The target is UPF0235 protein IPM54_15470 from Polyangiaceae, possibly a single domain of it.

Target sequence: MSQPPNSLPGEWDRLEVSERAGAVRFSVHVRPRSSRSAIIGVRDGSLDVALTSPPAEGAANDELRKLLARAFEVTRRDVNIIVGLASRSKLIEINGITPALVRELLSKAKR

Starting nanobody (VHH), numbered sequentially along the chain: QVQLQESGGGLVQPGGSLRLSCAASGTSFRLHYMGWYRQAPGKERELVASISADGDTDYAESVEGRFTISRDNVKNTLYLQMNSLKPEDTAMYYCRDYLYDSWGQGTQVTVSS

Here is the predicted structure of the unmutated complex.
């Protein structure tokens, strides 16, 4: 989306986020081979993400970690792919942030 | 926020079959990564099978070709079809929701002649 998608109030509230032991978890659905790397929105409780890489385990996963680290203002080491390394559907864990901060940062991210 | 309850365990002869069920309540697991684990007495809990939101499955080498994980999103239930059971499959079987890191209380499977 070269133009800001109209971020609806409450769209990011639809992201299903869990918290445990100082970390948050949420699911990501990857749209591979996109024209740009971007967080698109929420789809069925999962974060919908566009990546430029093909859906290969290595390149796409590195791009995803980079994108999320930037969006959530954490280091790449804080972004863990818990399951789904070889799948478009991935479970992400991010240390050192809260569900409220996740939603705040998503609402601020570029849009 | 998800509660998981396994059922369908029991005593079965070698070569037999069982189908385990895991009913979820509280929140739908419809698009969650889910898994089955097992724990034999005196051993560590080990992954048996997992299924992604998109339906991609993965299996432990020891059960591949014999066990099948599946889910019914309408019933909010995860299944494990276990065929060609061996005594080595004897264990307590647990359902897991990875998003919430939630576990059921388990159902016993005993394979014995």
């Amino acid at each position: 989306m070269s133009q800001p998608p109209n971020s609806l109030p409450g769209e990011w509230d639809r992201l299903e986020v869990s918290e445990r032991a100082g970390a948050v978890r949420f699911s990501v659905h990857v749209r591979p081979r996109s024209s740009r790397s971007a967080i698109i929105g929420v789809r069925d409780g999962s974060l919908d993400v566009a990546l430029t890489s093909p859906p290969a385990e290595g390149a796409a996963n590195d791009e995803l970690r980079k994108l999320l680290a930037r969006a959530f203002e954490v280091t790449r080491r804080d972004v863990n792919i818990i399951v789904g390394l070889a799948s478009r559907s991935k479970l992400i864990e991010i240390n050192g942030i809260t569900p409220a901060l996740v939603r705040e940062l998503l609402s601020k991210a570029k849009r | 926020q998800v509660q998981l309850q396994e059922s369908g365990g029991g005593l079965v002869q070698p070569g037999g079959s069982l189908r385990l069920s895991c009913a979820a309540s509280g929140t739908s697991f419809r698009l969650h990564y889910m898994g089955w684990y097992r724990q034999a007495p005196g051993k560590e809990r080990e992954l048996v099978a997992s299924i992604s939101a998109d339906g991609d499955t993965d299996y432990a080498e020891s059960v591949e070709g014999r066990f099948t994980i599946s889910r019914d999103n309408v019933k909010n239930t995860l299944y494990l079809q276990m065929n060609s059971l061996k005594p080595e499959d004897t264990a307590m079987y647990y359902c897991r929701d990875y998003l919430y890191d939630s576990w059921g209380q388990g159902t016993q499977v005993t394979v014995s002649s």

Every structure and binding outcome here comes from prediction, and nothing has been measured.

The first variant, D54N in CDR2, is predicted to be damaging relative to the starting design. Binder Asp54 hydrogen-bonds to target Ser89, whereas Asn54 rests against that serine and bonds to target His29 instead. The neutral amide may be a poorer partner for the serine than the carboxylate is in this setting. The starting design remains the reference.

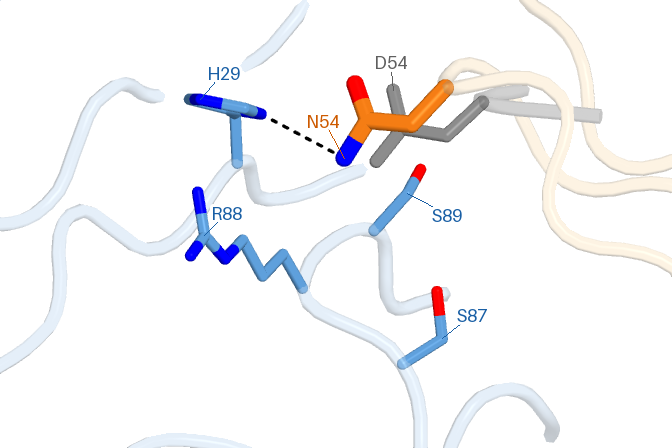
D54N near target His29, Ser87 and Ser89, with the old side chain gray, the new one orange and target residues blue. Only one of the repeated predictions is pictured each time, with dashes for its possible hydrogen bonds; the text counts only contacts that most of the models share.

F29S, in CDR1, is superior by the score and becomes the reference. Neither Phe29 nor Ser29 makes steady contact with the target, but their neighbors change partners. Binder Ser28 gains a hydrogen bond to target Glu16, and binder Arg30 forms a salt bridge with Glu16 and bonds to the backbone of target Asp44. Binder Leu31 leaves Asp44, and Leu99 and Tyr100 lose contacts with Glu16. Removing the ring plausibly lets CDR1 settle differently against these acidic loop residues.

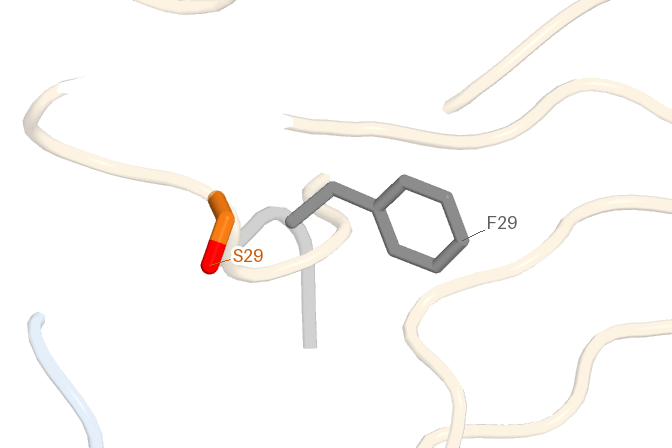
F29S, with the old binder laid onto the new pose and no target residue close enough to be drawn.

S28A+Y33A+L99K is predicted to be severely damaging and is dropped. No reliable binding pose emerges. In the reference, binder Ser28 bonds to target Glu16, Tyr33 lies against target Val83 and Gly84, and Leu99 sits among target Arg25, Phe26 and Leu91. The variant removes a hydroxyl and a ring and puts a charge in a largely nonpolar site, so the blame cannot be divided.

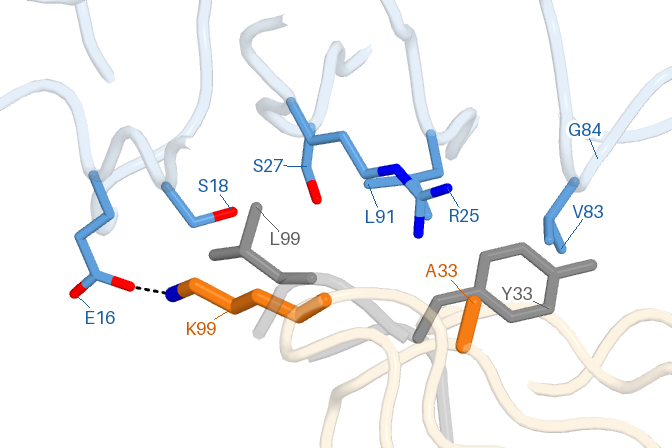
L99K and Y33A with target Ser18, Arg25, Val83, Gly84 and Leu91.

The CDR1 mutation H32Y is predicted to be advantageous and is carried forward. His32 touches and hydrogen-bonds to target Glu16. Tyr32 gives up that bond but spreads across target Glu16, Ser27 and Gly45. Binder Leu99 and Tyr100 recover their contacts with Glu16, while Arg30 loses its salt bridge there. The larger ring seems to cover this patch better while leaving the carboxylate available to CDR3.

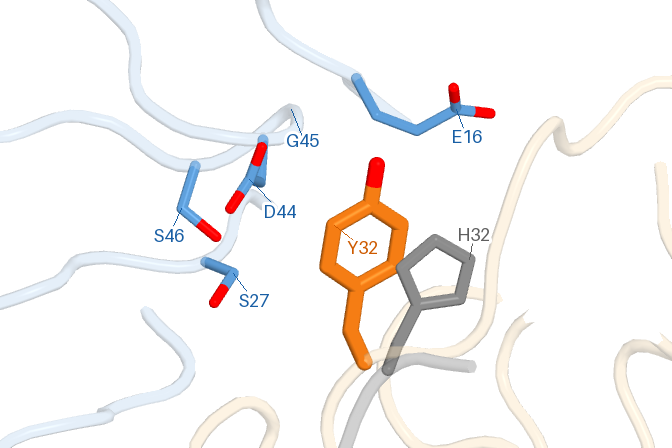
H32Y with target Glu16, Ser27, Asp44 and Gly45.

Y32K+L99V+Y100F proves far inferior by the score, and the reference stands. Binder Lys32 bonds to the backbone of target Asp44 but loses the ring's packing. Val99 keeps the backbone bond to target Ser18, yet of the leucine's packing partners it reaches only Leu91. Phe100 still touches Ser18 but has no hydroxyl for target Glu16. Binder Tyr33 picks up contacts with target Ser27 and Ser89, apparently too little to offset the combined losses.

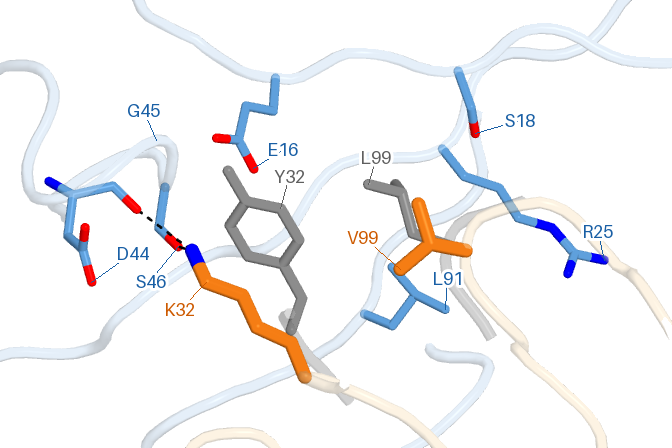
L99V and Y32K with target Glu16, Ser18, Asp44 and Leu91.

In CDR3, Y98L is predicted to be strongly damaging and is not kept. The backbone hydrogen bond to target Arg25 survives, but Leu98 lacks the tyrosine's contact with target Val83. Binder Tyr33 shifts from target Gly84 toward Ser89, Lys90 and Leu91, and Tyr32 loses target Ser27. An aromatic ring at 98 may both cover Val83 and support the neighboring side chains.

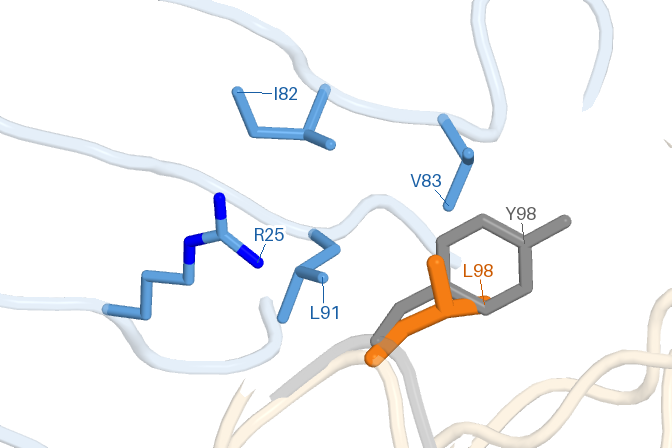
Y98L with target Arg25, Ile82, Val83 and Leu91.

By the score, S52L+D54N+Y98W is superior, making it the new reference. Binder Leu52, like the serine before it, only grazes the target, now near Val83 and Gly84 as well as Ser87 and Ser89. Asn54 trades the aspartate's side-chain bonds to target His29 and Ser89 for one to Ser87, while keeping its backbone bond and packing at Ser89. Trp98 preserves the tyrosine's contacts with target Arg25 and Val83.

In CDR1, binder Ser29 now bonds to target Glu16 through backbone and side chain, and Tyr32 bonds to the backbone of target Asp44, although some packing is lost elsewhere. No single mutation can take the credit. D54N alone was unfavorable in the starting design, so either its effect depends on context or the other mutations outweigh it.

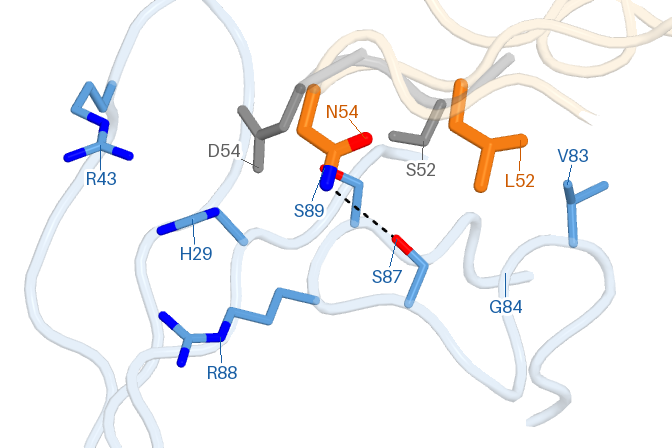
D54N and S52L with target His29, Val83, Gly84, Ser87 and Ser89.

S29T+N54Y+Y100D is predicted to be highly damaging and is set aside. Binder Thr29 loses the serine's hold on target Glu16. Tyr54 leaves target Ser87 and Ser89 for His29, Ser46 and the backbone of Arg43. Asp100 makes a backbone bond to target Arg20 but gives up the tyrosine's contacts with Glu16 and Ser18. The combination loosens contacts in every CDR, so no one cause stands out.

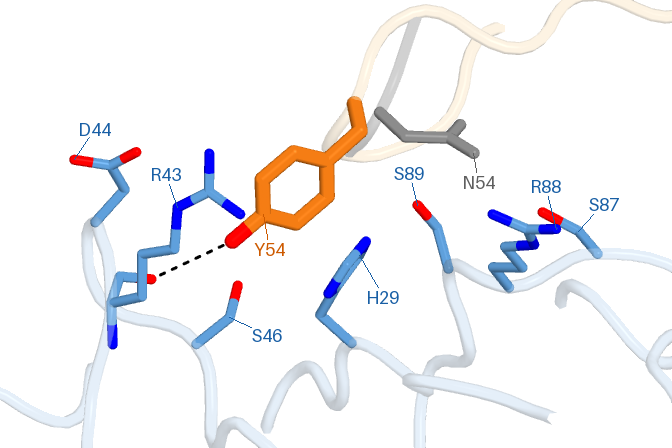
N54Y with target His29, Arg43, Ser46, Ser87 and Ser89.

D101L, in CDR3, scores as far inferior and is rejected. Leu101 lies against target Arg20 and Arg25 as Asp101 does, but it cannot form the salt bridge with Arg20. Binder Ser29 and Leu99 also lose target Glu16, though Arg30 pairs with it. Since the packing at 101 persists, the negative charge is probably what matters beside these arginines.

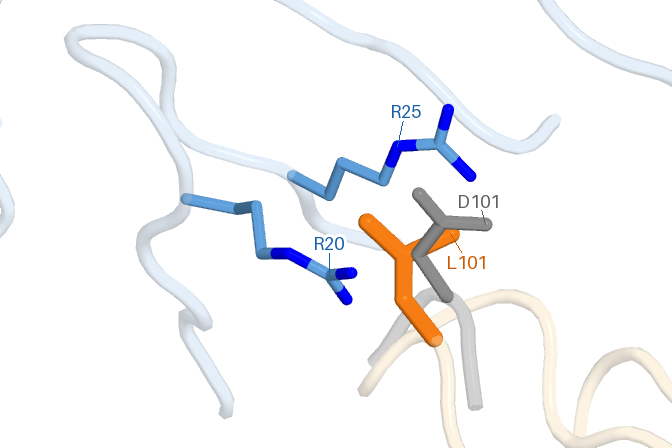
D101L with target Arg20 and Arg25.

The prediction for Y100T is damaging, leaving the reference unchanged. Binder Tyr100 lies against target Glu16 and Ser18 and hydrogen-bonds to Glu16, whereas Thr100 only brushes target Ser18 and Arg20. Binder Ser29 also lets go of Glu16, and Arg30 loses its packing on target Asp44. Threonine has a hydroxyl but apparently lacks the reach to use it here.

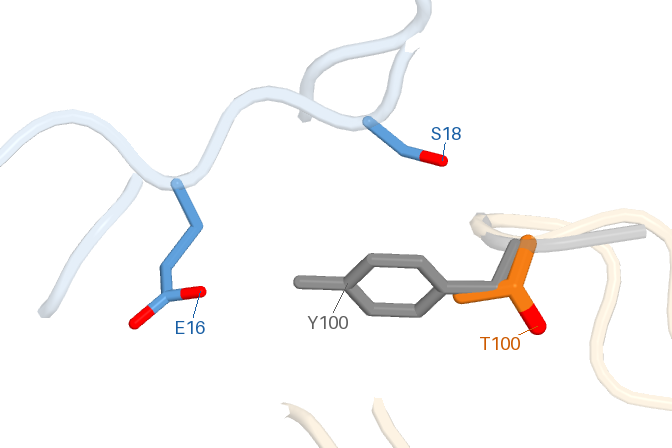
Y100T with target Glu16 and Ser18.

Y100E is inferior by the score and is also discarded. Glu100 makes only glancing contact with target Ser18 and Arg20, and the same CDR1 contacts disappear. Binder Asp101 gains a salt bridge to target Arg25 without rescuing the variant. An acid is a poor partner for target Glu16, but the similar result with threonine suggests that losing the tyrosine is the main cost.

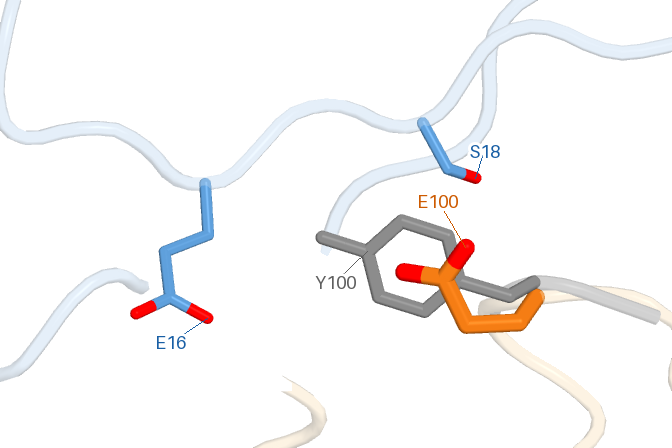
Y100E with target Glu16 and Ser18.

N54G is predicted to be tolerated, about level with the reference, which stays in place. Binder Gly54 keeps the backbone bond to target Ser89 while losing the packing there and the bond to target Ser87. In this context the asparagine side chain seems to add little, or glycine's flexibility makes up for its absence.

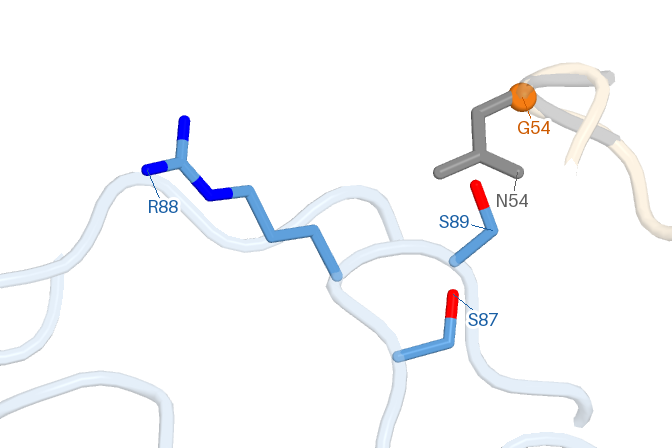
N54G with target Ser87, Arg88 and Ser89.

With W98V the design is inferior by the score, so Trp98 stays. Val98 retains the backbone bond to target Arg25 and the contact with Val83, and even adds target Leu91. The local contacts therefore do not explain the result. Binder Ser29 and Tyr32 lose contacts with target Glu16 as Arg30 gains one, hinting that the large ring helps set the position of the whole binder.

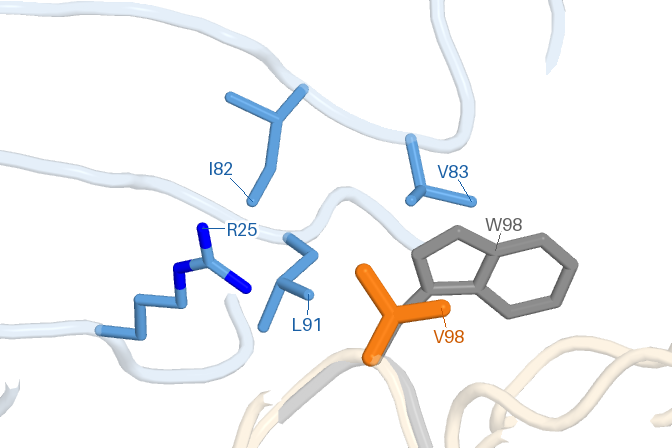
W98V with target Arg25, Ile82, Val83 and Leu91.

L52E, in CDR2, is predicted to be very damaging and goes no further. Glu52 actually touches more firmly than Leu52, resting on target Val83 and hydrogen-bonding to target Ser87. However, binder Asp56 loses its own bond to Ser87. The acids may compete for that serine, and a charge against nonpolar Val83 is likely costly to strip of water.

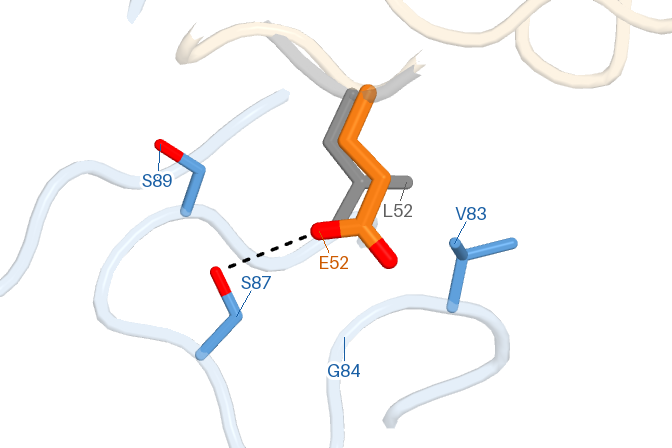
L52E with target Val83, Gly84, Ser87 and Ser89.

The score shows no real change for L99F, a tolerated mutation that does not replace the reference. Binder Phe99 keeps the backbone bond to target Ser18 and the packing on Glu16, Ser18 and Leu91, and exchanges target Arg25 for Val17 and Phe26. Binder Tyr100 loses Glu16, as does the backbone of Ser29. The site appears to accept a larger hydrophobic side chain, at some cost to its neighbors.

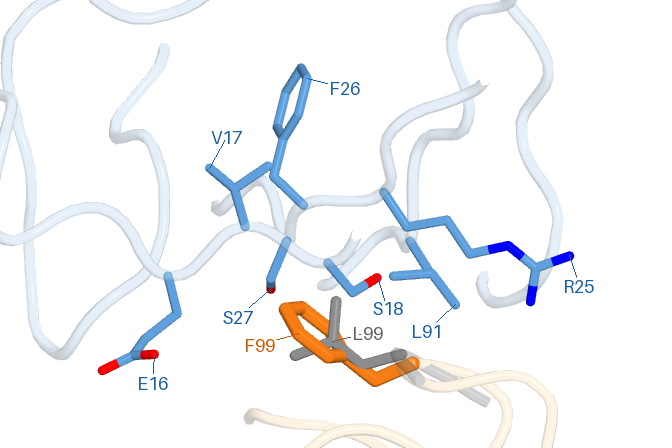
L99F with target Glu16, Val17, Ser18, Phe26 and Leu91.

Y33P, in CDR1, is far inferior by the score and is abandoned. Binder Tyr33 lies across target Ser27, Val83, Ser89, Lys90 and Leu91, hydrogen-bonding to Ser27 and the Lys90 backbone. Pro33 touches only Leu91. Binder Tyr32 also loses target Glu16, Asp44 and Gly45, so proline probably distorts the loop as well as removing a central ring.

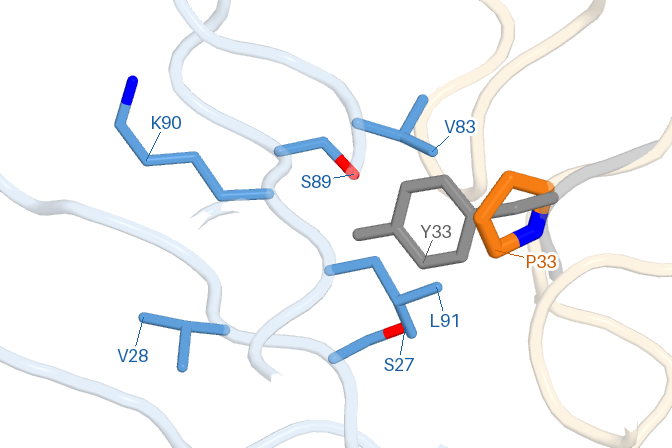
Y33P with target Ser27, Val83, Ser89, Lys90 and Leu91.

S29V+L52R+L99D is predicted to be severely damaging and is not adopted. The complex has no trustworthy pose from which to read new contacts. Binder Val29 lacks the hydroxyl that bonds to target Glu16, Arg52 brings a charge near target Val83, and Asp99 puts an acid where leucine touches target Glu16 and Leu91. Any of these could contribute.

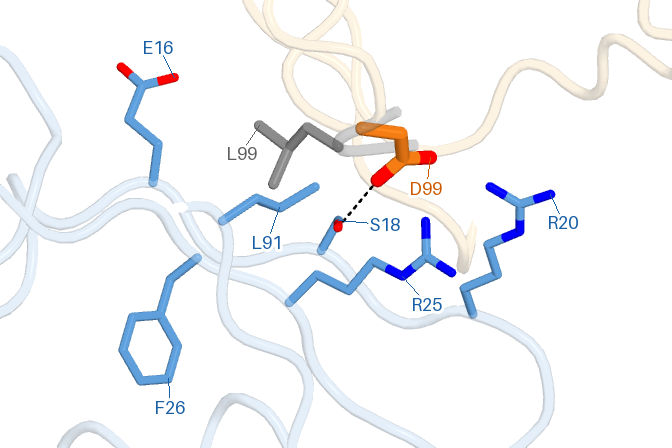
L99D with target Glu16, Ser18, Arg25, Phe26 and Leu91.

S29D+Y33W+L99R comes out far inferior by the score, and the reference holds. The binder shifts on the target. Its Asp29 makes no lasting contact, perhaps repelled by target Glu16, and Arg99 only skims target Glu16, Ser18 and Arg20. Trp33 keeps the bond to target Ser27 but moves onto Ser18, Arg25, Phe26 and Leu91, largely the former site of Leu99. CDR2 gains contacts while CDR1 loses target Asp44 and Gly45, and the individual effects cannot be separated.

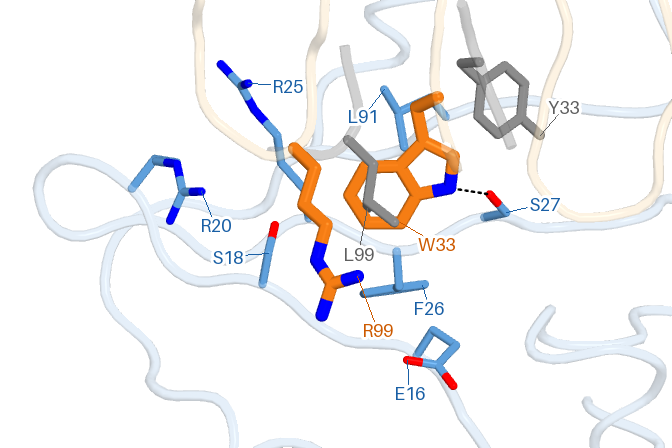
Y33W and L99R with target Glu16, Ser18, Arg25, Phe26 and Leu91.

W98R is predicted to be damaging and is not retained. Binder Arg98 preserves the backbone bond to target Arg25 and the packing on Val83, but brings its positive charge close to Arg25. Binder Ser29 again loses target Glu16, while Arg30 gains a bond to the Asp44 backbone. Repulsion may contribute, though neutral valine and leucine also fare poorly here, pointing to the missing aromatic ring.

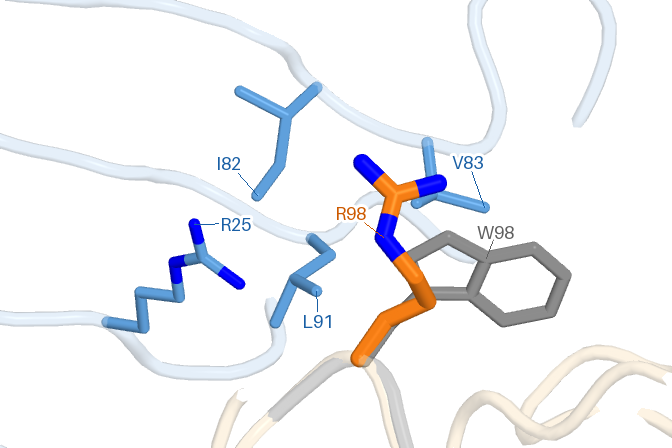
W98R with target Arg25, Ile82, Val83 and Leu91.

The best design overall is the reference carrying F29S+H32Y+S52L+D54N+Y98W. It is far superior to the start by the score, and its interface is predicted with confidence.

Final sequence: QVQLQESGGGLVQPGGSLRLSCAASGTSSRLYYMGWYRQAPGKERELVASILANGDTDYAESVEGRFTISRDNVKNTLYLQMNSLKPEDTAMYYCRDWLYDSWGQGTQVTVSS

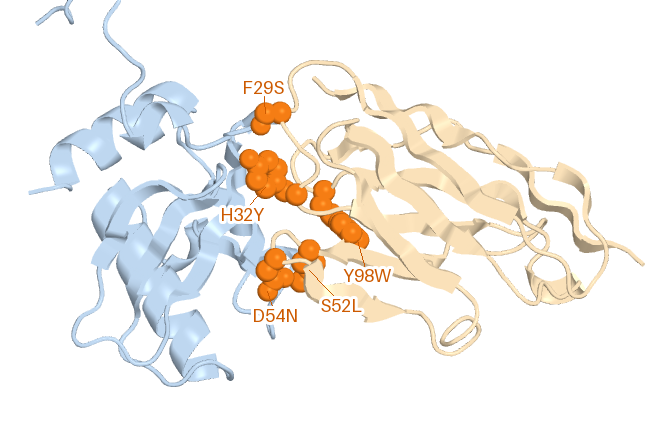
The final complex, with the target pale blue, the binder pale orange and side chains that differ from the start as orange spheres.

The predictions favor a binder that covers the target's strands with aromatic and nonpolar side chains and meets the surrounding charges with polar ones. Binder Tyr33 spans target Ser27, Val83 and Ser89 to Leu91. Position 98 prefers an aromatic ring by target Val83, and 99 takes leucine or phenylalanine by target Leu91, with their backbones bonding to target Arg25 and Ser18, respectively. Around target Glu16 and Asp44, the favored binder residues are a small Ser29, a basic Arg30 and tyrosines at 32 and 100. Binder Asp101 supplies the negative charge for target Arg20. In CDR2, Asp56 bonds to target Ser87, and 54 accepts asparagine or glycine beside target Ser89.

The predictions argue against proline at binder position 33, an acid at 52, non-aromatic residues at 98, replacing Tyr100 with threonine or glutamate, and removing the charge at 101. Charged residues at 99 also look unfavorable, although they appear only alongside other mutations.